Substitutions in a minibinder for oxidoreductase YdbC

The binder covers a surface of YdbC, an oxidoreductase from the Terrabacteria group, where a long loop rich in hydrophobic residues runs beside helices, with strands and a few charged side chains nearby.

Target sequence: MLQLHRIDPDYTIEEQVGVLADMQKEGKIRHIGLSQVTVDQLKEAQKIAPIASVQNRYNLIDRADEEVLKYAEENNIAFIPWFPLATGELTNDSQQSLVKIAKAHNAAPAQIALAWLLQKSDVILPIPGTSSIDHLKSNIAAGEITLSAEEIETLDNI

Starting binder, a helical protein of 70 residues: NNYERYYKLSQYIAIMLKIKNGSYIERVYEIMMEYKEELEDYVNQELEEIKEEIKEGLAEYKRVIEERNQ

The predicted pose of the binder on its target:
Amino acid sequence: MLQLHRIDPDYTIEEQVGVLADMQKEGKIRHIGLSQVTVDQLKEAQKIAPIASVQNRYNLIDRADEEVLKYAEENNIAFIPWFPLATGELTNDSQQSLVKIAKAHNAAPAQIALAWLLQKSDVILPIPGTSSIDHLKSNIAAGEITLSAEEIETLDNI
Amino acid sequence: NNYERYYKLSQYIAIMLKIKNGSYIERVYEIMMEYKEELEDYVNQELEEIKEEIKEGLAEYKRVIEERNQ
């Protein structure tokens, strides 16, 4: 079982990850994942136990944790973006660029956002949430979209 | 409950996205295998339409993985 752990600021990284490491040694969890961590926190955690994944906010409009993504790429860590489909907060110009690309692929803007994440890095594992079969099928279909280098460059510069 | 269902469907979407995309590191594959195992235990609790969709998807997942391991 993959354990996803959100860091509690009232405790040290060592205390929290130490508990997870003990559970892993006992066979209660297989992999340790962390949520909302910096590179420094991730490095500190790795001194205590192997870290399999990090889950931080990352999307077309919020790339503040790009350095965490780059660290994950270098260290064989899966990166799980929160809010991968936050397309409604784009500027007017960025929205027009996204809609143009979506139209060219006969797809919804949310599907293009997913396709961009998937092509950004092979360490990225998007987990788009849904409660409906229609959204489930729509999200999965995004995996078949291949964005051109020009489309990727456009989306990278949003 | 609705919270568990939401997470299980999200896990299903995640593995199917990566299988259709086709590009992933070994660590991501390990997590996908854990999700697949959890989904197999879960699927019989769903509404019939969703249950059949997941069963078909997990069968496709197995075929794709087996072909890549040959």

All structures and binding changes here come from computational prediction, not measurement. Each trial alters the best design so far, called the parent, and its substitutions carry forward only if the variant is judged better.

What does threonine in place of Ile25 do? This binder loop residue touches target Asn76, Asp122 and Val123. The substitution is expected to hurt. Threonine keeps a backbone hydrogen bond to Asp122 but loses the other neighbors, perhaps because it offers less hydrophobic surface.

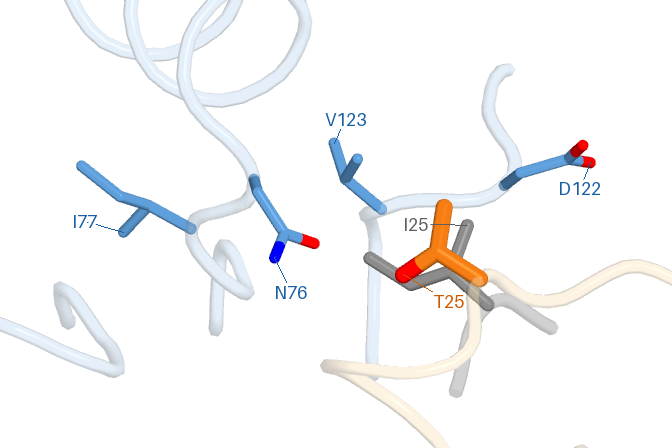
Threonine (orange) in place of Ile25 (gray), with target Asn76, Asp122 and Val123 (blue). Here and below, any dashes link polar atoms that lie close in one sampled model; a bond that most other predictions lack is treated as absent in the text.

What about alanine in place of Leu9, which lies in the first helix against target Ser131 and Leu136? This is expected to hurt badly. No reliable bound arrangement emerges, and a methyl group probably cannot fill the space leucine occupied.

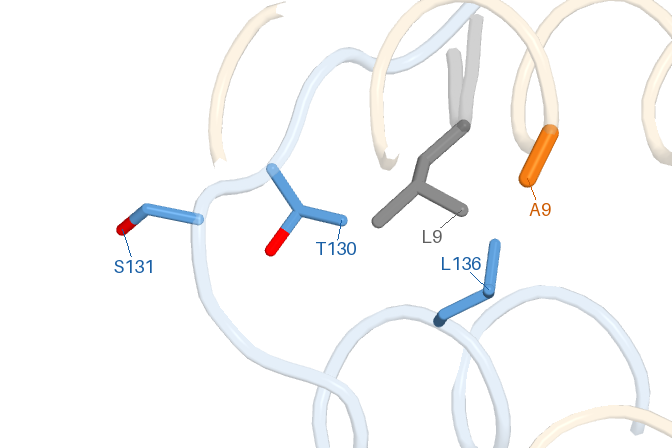
Alanine in place of Leu9, with target Thr130, Ser131 and Leu136.

How does glycine in place of Asn21 fare? This first-helix residue touches target Leu118 and shares a backbone hydrogen bond with target Gly143. Glycine is expected to hurt greatly. The binder's placement becomes uncertain, possibly because glycine removes packing and loosens the helix end.

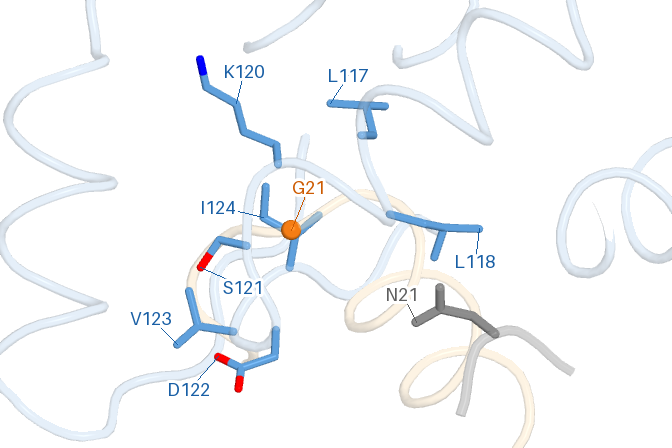
Glycine in place of Asn21, overlaid on the parent's pose, with target Leu118, Ser121 and Asp122.

What follows from methionine in place of Ser10, with asparagine in place of both Lys20 and Ser23? The serines only graze the target's long loop, while Lys20 meets target Ile140 and Gly143 and forms a salt bridge with Glu144. The combination is expected to hurt severely. It yields no dependable complex. Losing the salt bridge may contribute, but the effects cannot be separated.

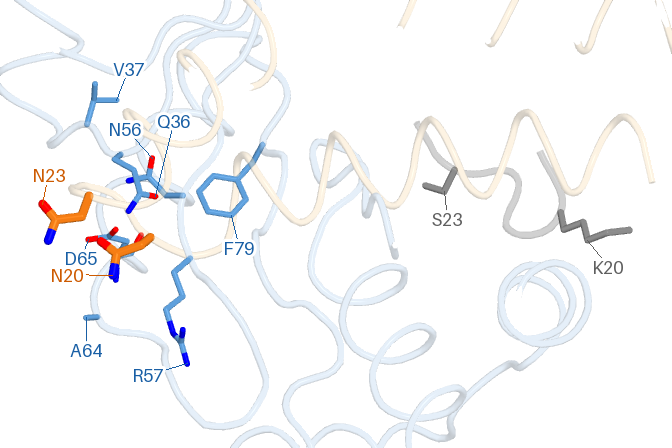
Asparagine in place of Lys20 and Ser23, overlaid on the parent's pose, with target Gln36, Asn56 and Arg57.

And phenylalanine in place of Ile25, glutamate in place of Arg27 and arginine in place of Ile50? On the target, Ile25 touches Asn76, Asp122 and Val123; Arg27 meets Ala52, Asn76 and Ile77; and Ile50 rests on Ile133. The set is expected to hurt badly. No clear placement results, and added bulk, reversed charge or lost hydrophobic contact could each be responsible.

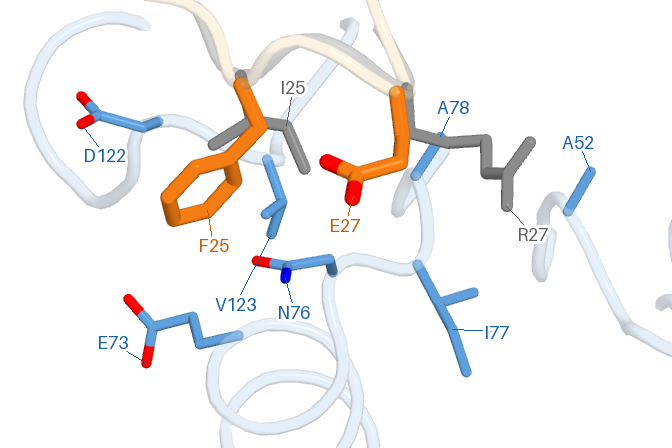
Phenylalanine in place of Ile25 and glutamate in place of Arg27, with target Asn76, Ile77 and Asp122.

What happens with tryptophan in place of Tyr6 and threonine in place of Ser23? Tyr6, in the first helix, lies against target Gly129 and Thr130, and the loop residue Ser23 brushes target Asp122. The pair is expected to hurt greatly. Tryptophan shifts to target Thr130 and Ser131, while threonine stays peripheral. The larger ring may suit this loop poorly, though neither substitution is tested alone.

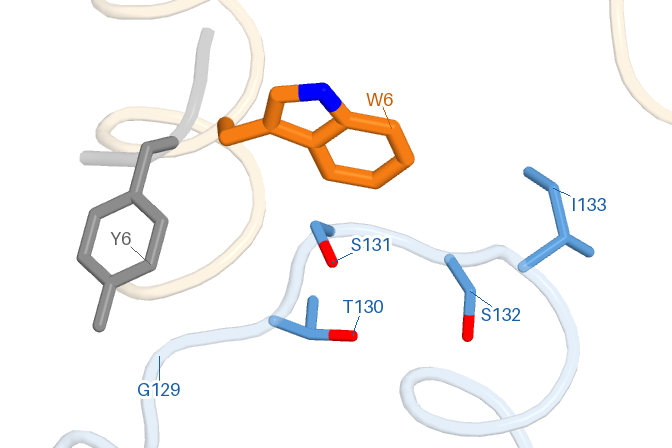
Tryptophan in place of Tyr6, with target Gly129, Thr130 and Ser131.

How does histidine in place of Lys20 compare? The first-helix lysine lies along target Ile140 and Gly143 and pairs with Glu144. Histidine is expected to hurt severely. The complex is no longer predicted with confidence. Shorter and mostly uncharged, histidine is probably a poor partner for that glutamate.

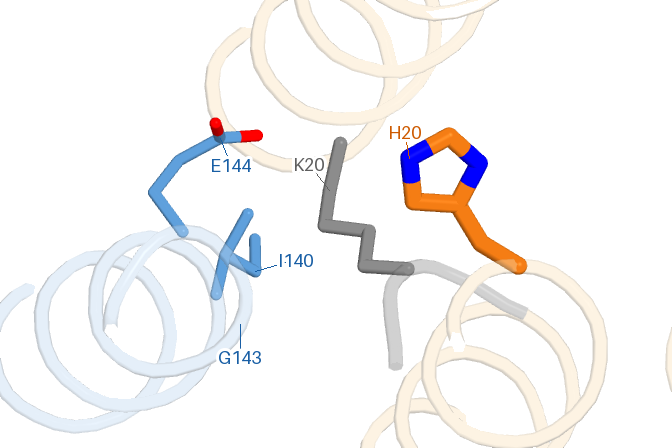
Histidine in place of Lys20, with target Ile140, Gly143 and Glu144.

What of glycine in place of Ser10, which skims target Ile127 through Thr130? This is expected to help, and the variant becomes the parent. Glycine still lightly meets Ile127 through Gly129. Binder Tyr35 gains target Leu125, while binder Ile50 loses target Ile133. Removing the side chain may let the first helix settle more comfortably against the loop.

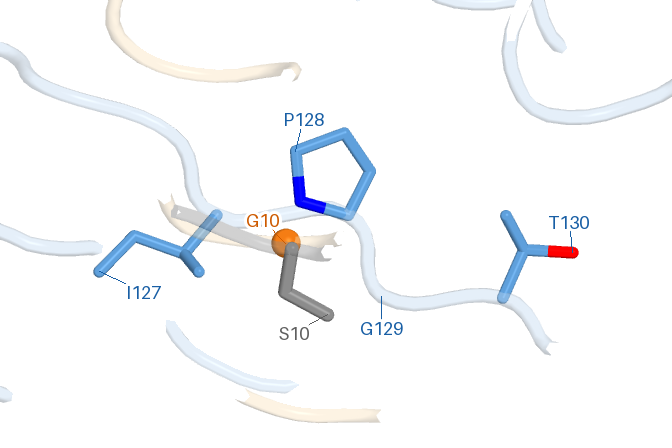
Glycine in place of Ser10, with target Ile127, Pro128, Gly129 and Thr130.

What does valine in place of Leu17 do? Leucine reaches from the first helix into a pocket of target Leu114, Leu118, Pro128, Ile140 and Ala142. Valine is expected to hurt badly. No trustworthy pose remains. Although hydrophobic, valine is likely too short for the pocket.

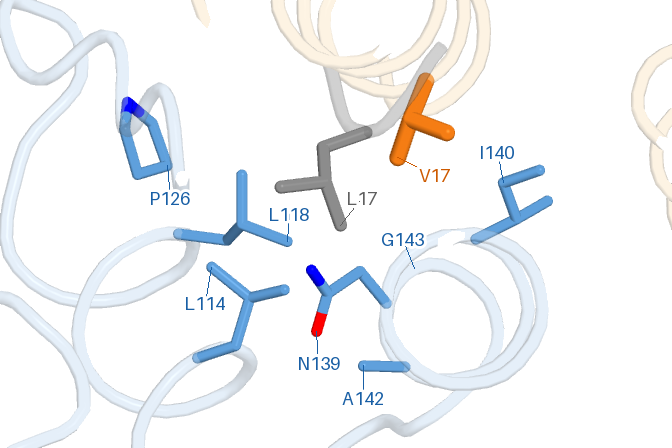
Valine in place of Leu17, with target Leu114, Leu118, Ile140 and Ala142.

And glutamate in place of Leu17, among those same neighbors? It is expected to hurt greatly. Placement is again unresolved, plausibly because burying a charge among nonpolar side chains is costly.

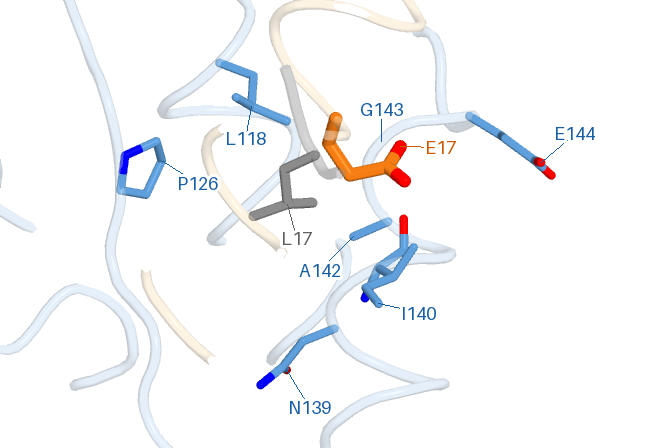
Glutamate in place of Leu17, overlaid on the parent's pose, with target Leu118, Ile140 and Ala142.

What comes of valine in place of Ile13 and phenylalanine in place of Tyr61? Ile13, in the first helix, touches target Pro128, Leu136, Asn139 and Ile140; Tyr61, in the third, has no lasting target contact. The pair is expected to help, and both carry forward. Valine keeps the same neighbors, binder Val28 gains target Leu125, and binder Glu49 and Ile50 gain target Ile133. The helices may sit differently, but neither substitution can take the credit alone.

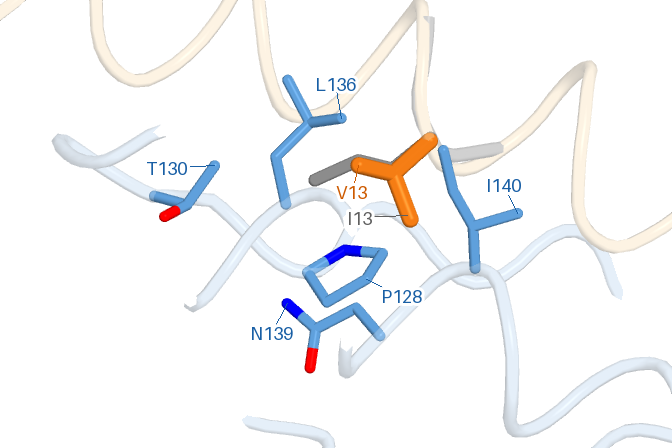
Valine in place of Ile13, with target Pro128, Leu136, Asn139 and Ile140.

How about methionine in place of Tyr6, aspartate in place of Ser23 and arginine in place of Glu49? On the target, Tyr6 covers Gly129 and Thr130, Ser23 grazes Asp122, and Glu49 meets Ile133. The combination is expected to hurt severely. No convincing complex appears. Loss of the ring or repulsion from Asp122 might contribute.

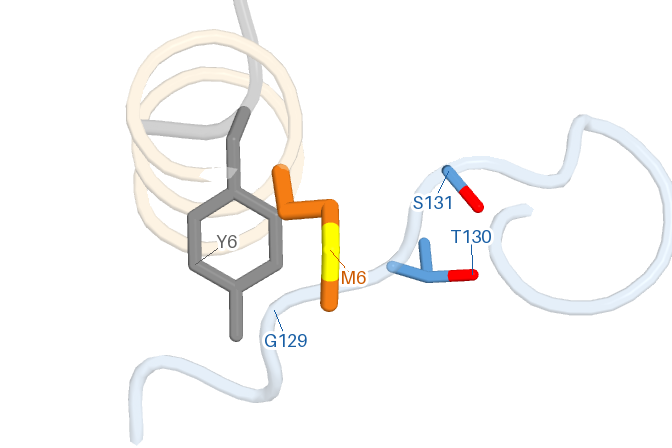
Methionine in place of Tyr6, with target Gly129, Thr130 and Ser131.

What about asparagine in place of Glu30, a second-helix residue that just brushes target His31? This is expected to hurt greatly. Asparagine makes no steady target contact. Binder Ile25 loses its hydrogen bond to target Asp122, and binder Ile50 and Glu53 leave target Ile133, although binder Lys18, Met32 and Glu38 gain contacts. These mixed shifts do not clearly explain so large an effect.

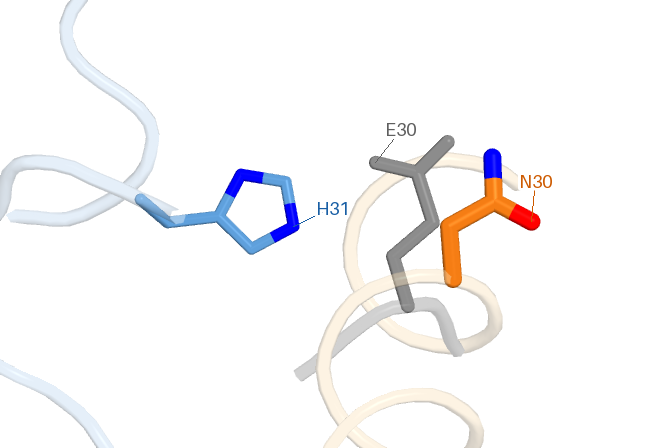
Asparagine in place of Glu30, with target His31.

What follows from asparagine in place of Tyr6, serine in place of Leu9 and isoleucine in place of Val13? On the target, Tyr6 touches Gly129 and Thr130, Leu9 now meets Thr130 and Leu136, and Val13 sits among Pro128, Leu136, Asn139 and Ile140. The set is expected to hurt badly. Isoleucine keeps valine's neighbors, while asparagine and serine hydrogen-bond to the target backbone at Ser131 and Thr130, respectively. These bonds probably cannot repay the lost packing and binder Arg5's lost bond to Ser131.

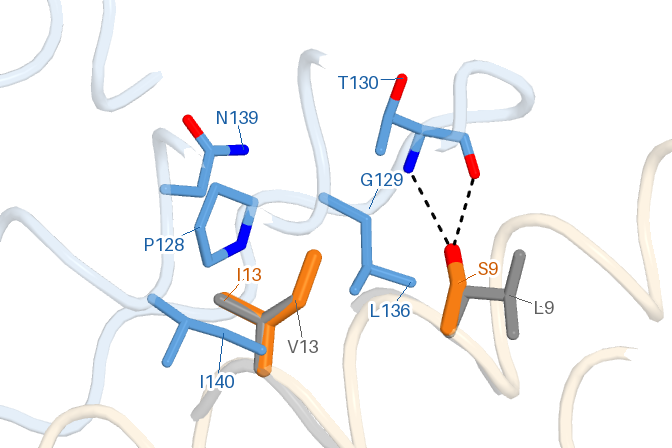
Isoleucine in place of Val13 and serine in place of Leu9, with target Pro128, Thr130 and Leu136.

How do isoleucine in place of Val13, threonine in place of Ile25 and proline in place of Leu47 fare? Val13 has the neighbors just described, Ile25 touches target Asn76, Asp122 and Val123, and Leu47 lies in a loop without steady target contact. The combination is expected to help and becomes the parent. Isoleucine retains valine's contacts, threonine holds Asp122 and Val123, and binder Leu17 gains target Pro126. Since threonine alone was unfavorable earlier, context seems to matter. Proline may stiffen its loop, but its contribution is not isolated.

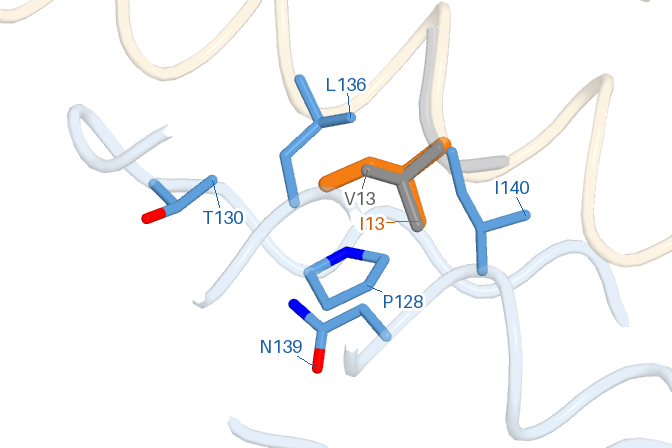
Isoleucine in place of Val13, with target Pro128, Leu136, Asn139 and Ile140.

What of leucine in place of Ile31 and glutamine in place of Glu49? Ile31, in the second helix, touches target Ala52 and Leu125, and Glu49 touches target Ile133. The pair is expected to make little difference, so the parent stays. Leucine keeps Leu125 and trades Ala52 for target His31, while glutamine keeps Ile133. Similar sizes probably preserve the fit.

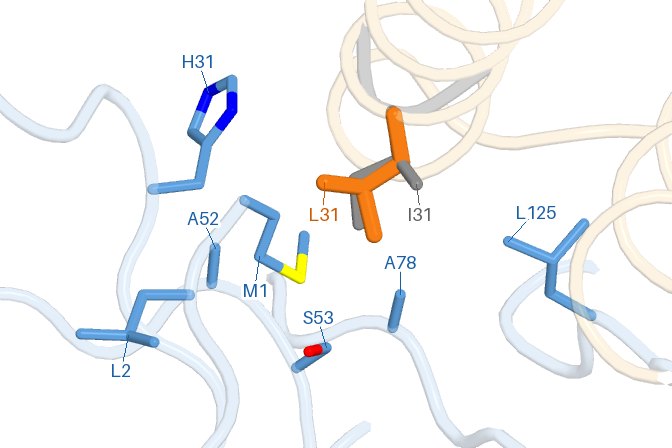
Leucine in place of Ile31, with target His31, Ala52 and Leu125.

What happens with alanine in place of Leu9, glutamine in place of Tyr12 and arginine in place of Val28? On the target, Leu9 now only skims Thr130, Ser131 and Leu136, Tyr12 covers Leu136 and Ile140, and Val28 meets Ala78 and Val123. The set is expected to hurt severely. The binder cannot be placed reliably. Alanine alone was very unfavorable earlier, and polar groups on hydrophobic patches may add to the cost.

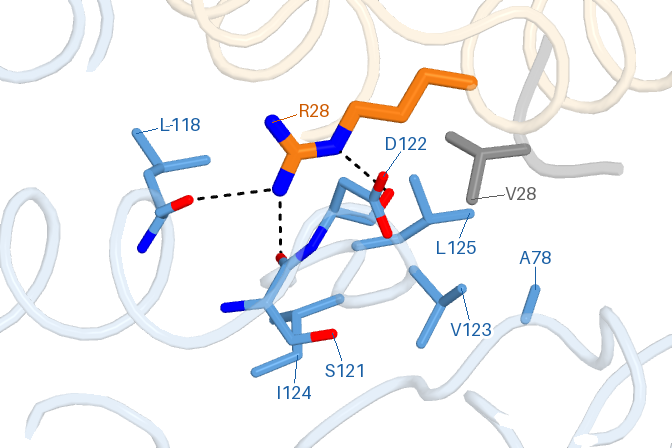
Arginine in place of Val28, with target Ala78, Val123 and Leu125.

The best design overall carries glycine in place of Ser10, threonine in place of Ile25, proline in place of Leu47 and phenylalanine in place of Tyr61. It is predicted to bind far better than the start, with a confidently modelled interface.

Its sequence: NNYERYYKLGQYIAIMLKIKNGSYTERVYEIMMEYKEELEDYVNQEPEEIKEEIKEGLAEFKRVIEERNQ

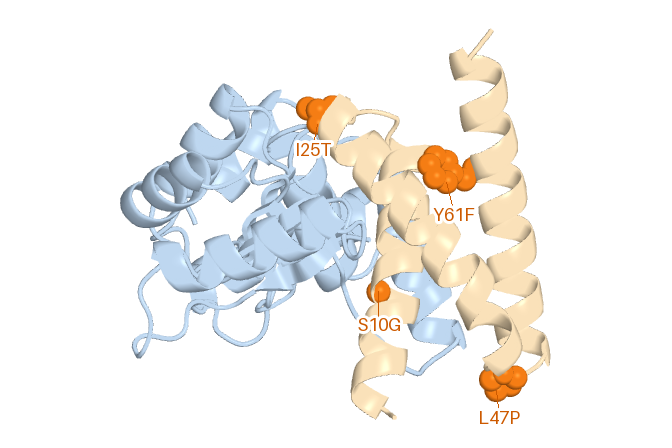
The final complex, with the target pale blue, the binder pale orange and side chains that differ from the start as orange spheres.

The predictions favor a first helix that presents a hydrophobic face to the target's long loop and the helix beside it. On the binder, that means leucine at 17 to fill the pocket, isoleucine or valine at 13, leucine rather than alanine at 9, and glycine at 10. Binder Lys20, paired with target Glu144, and binder Asn21, by target Leu118 and Gly143, are worth keeping. Tyrosines at 6 and 12 also appear useful, though that evidence comes from combined substitutions.

Further along, the favored binder keeps a backbone hydrogen bond from position 25 to target Asp122, places aliphatic side chains at 28 and 31 against target Val123 and Leu125, and retains Glu30 despite its slight contact. The predictions argue against shortening or charging binder Leu17, removing the charge at 20 or the side chain at 21, and trading hydrophobic packing along the first helix for small polar groups.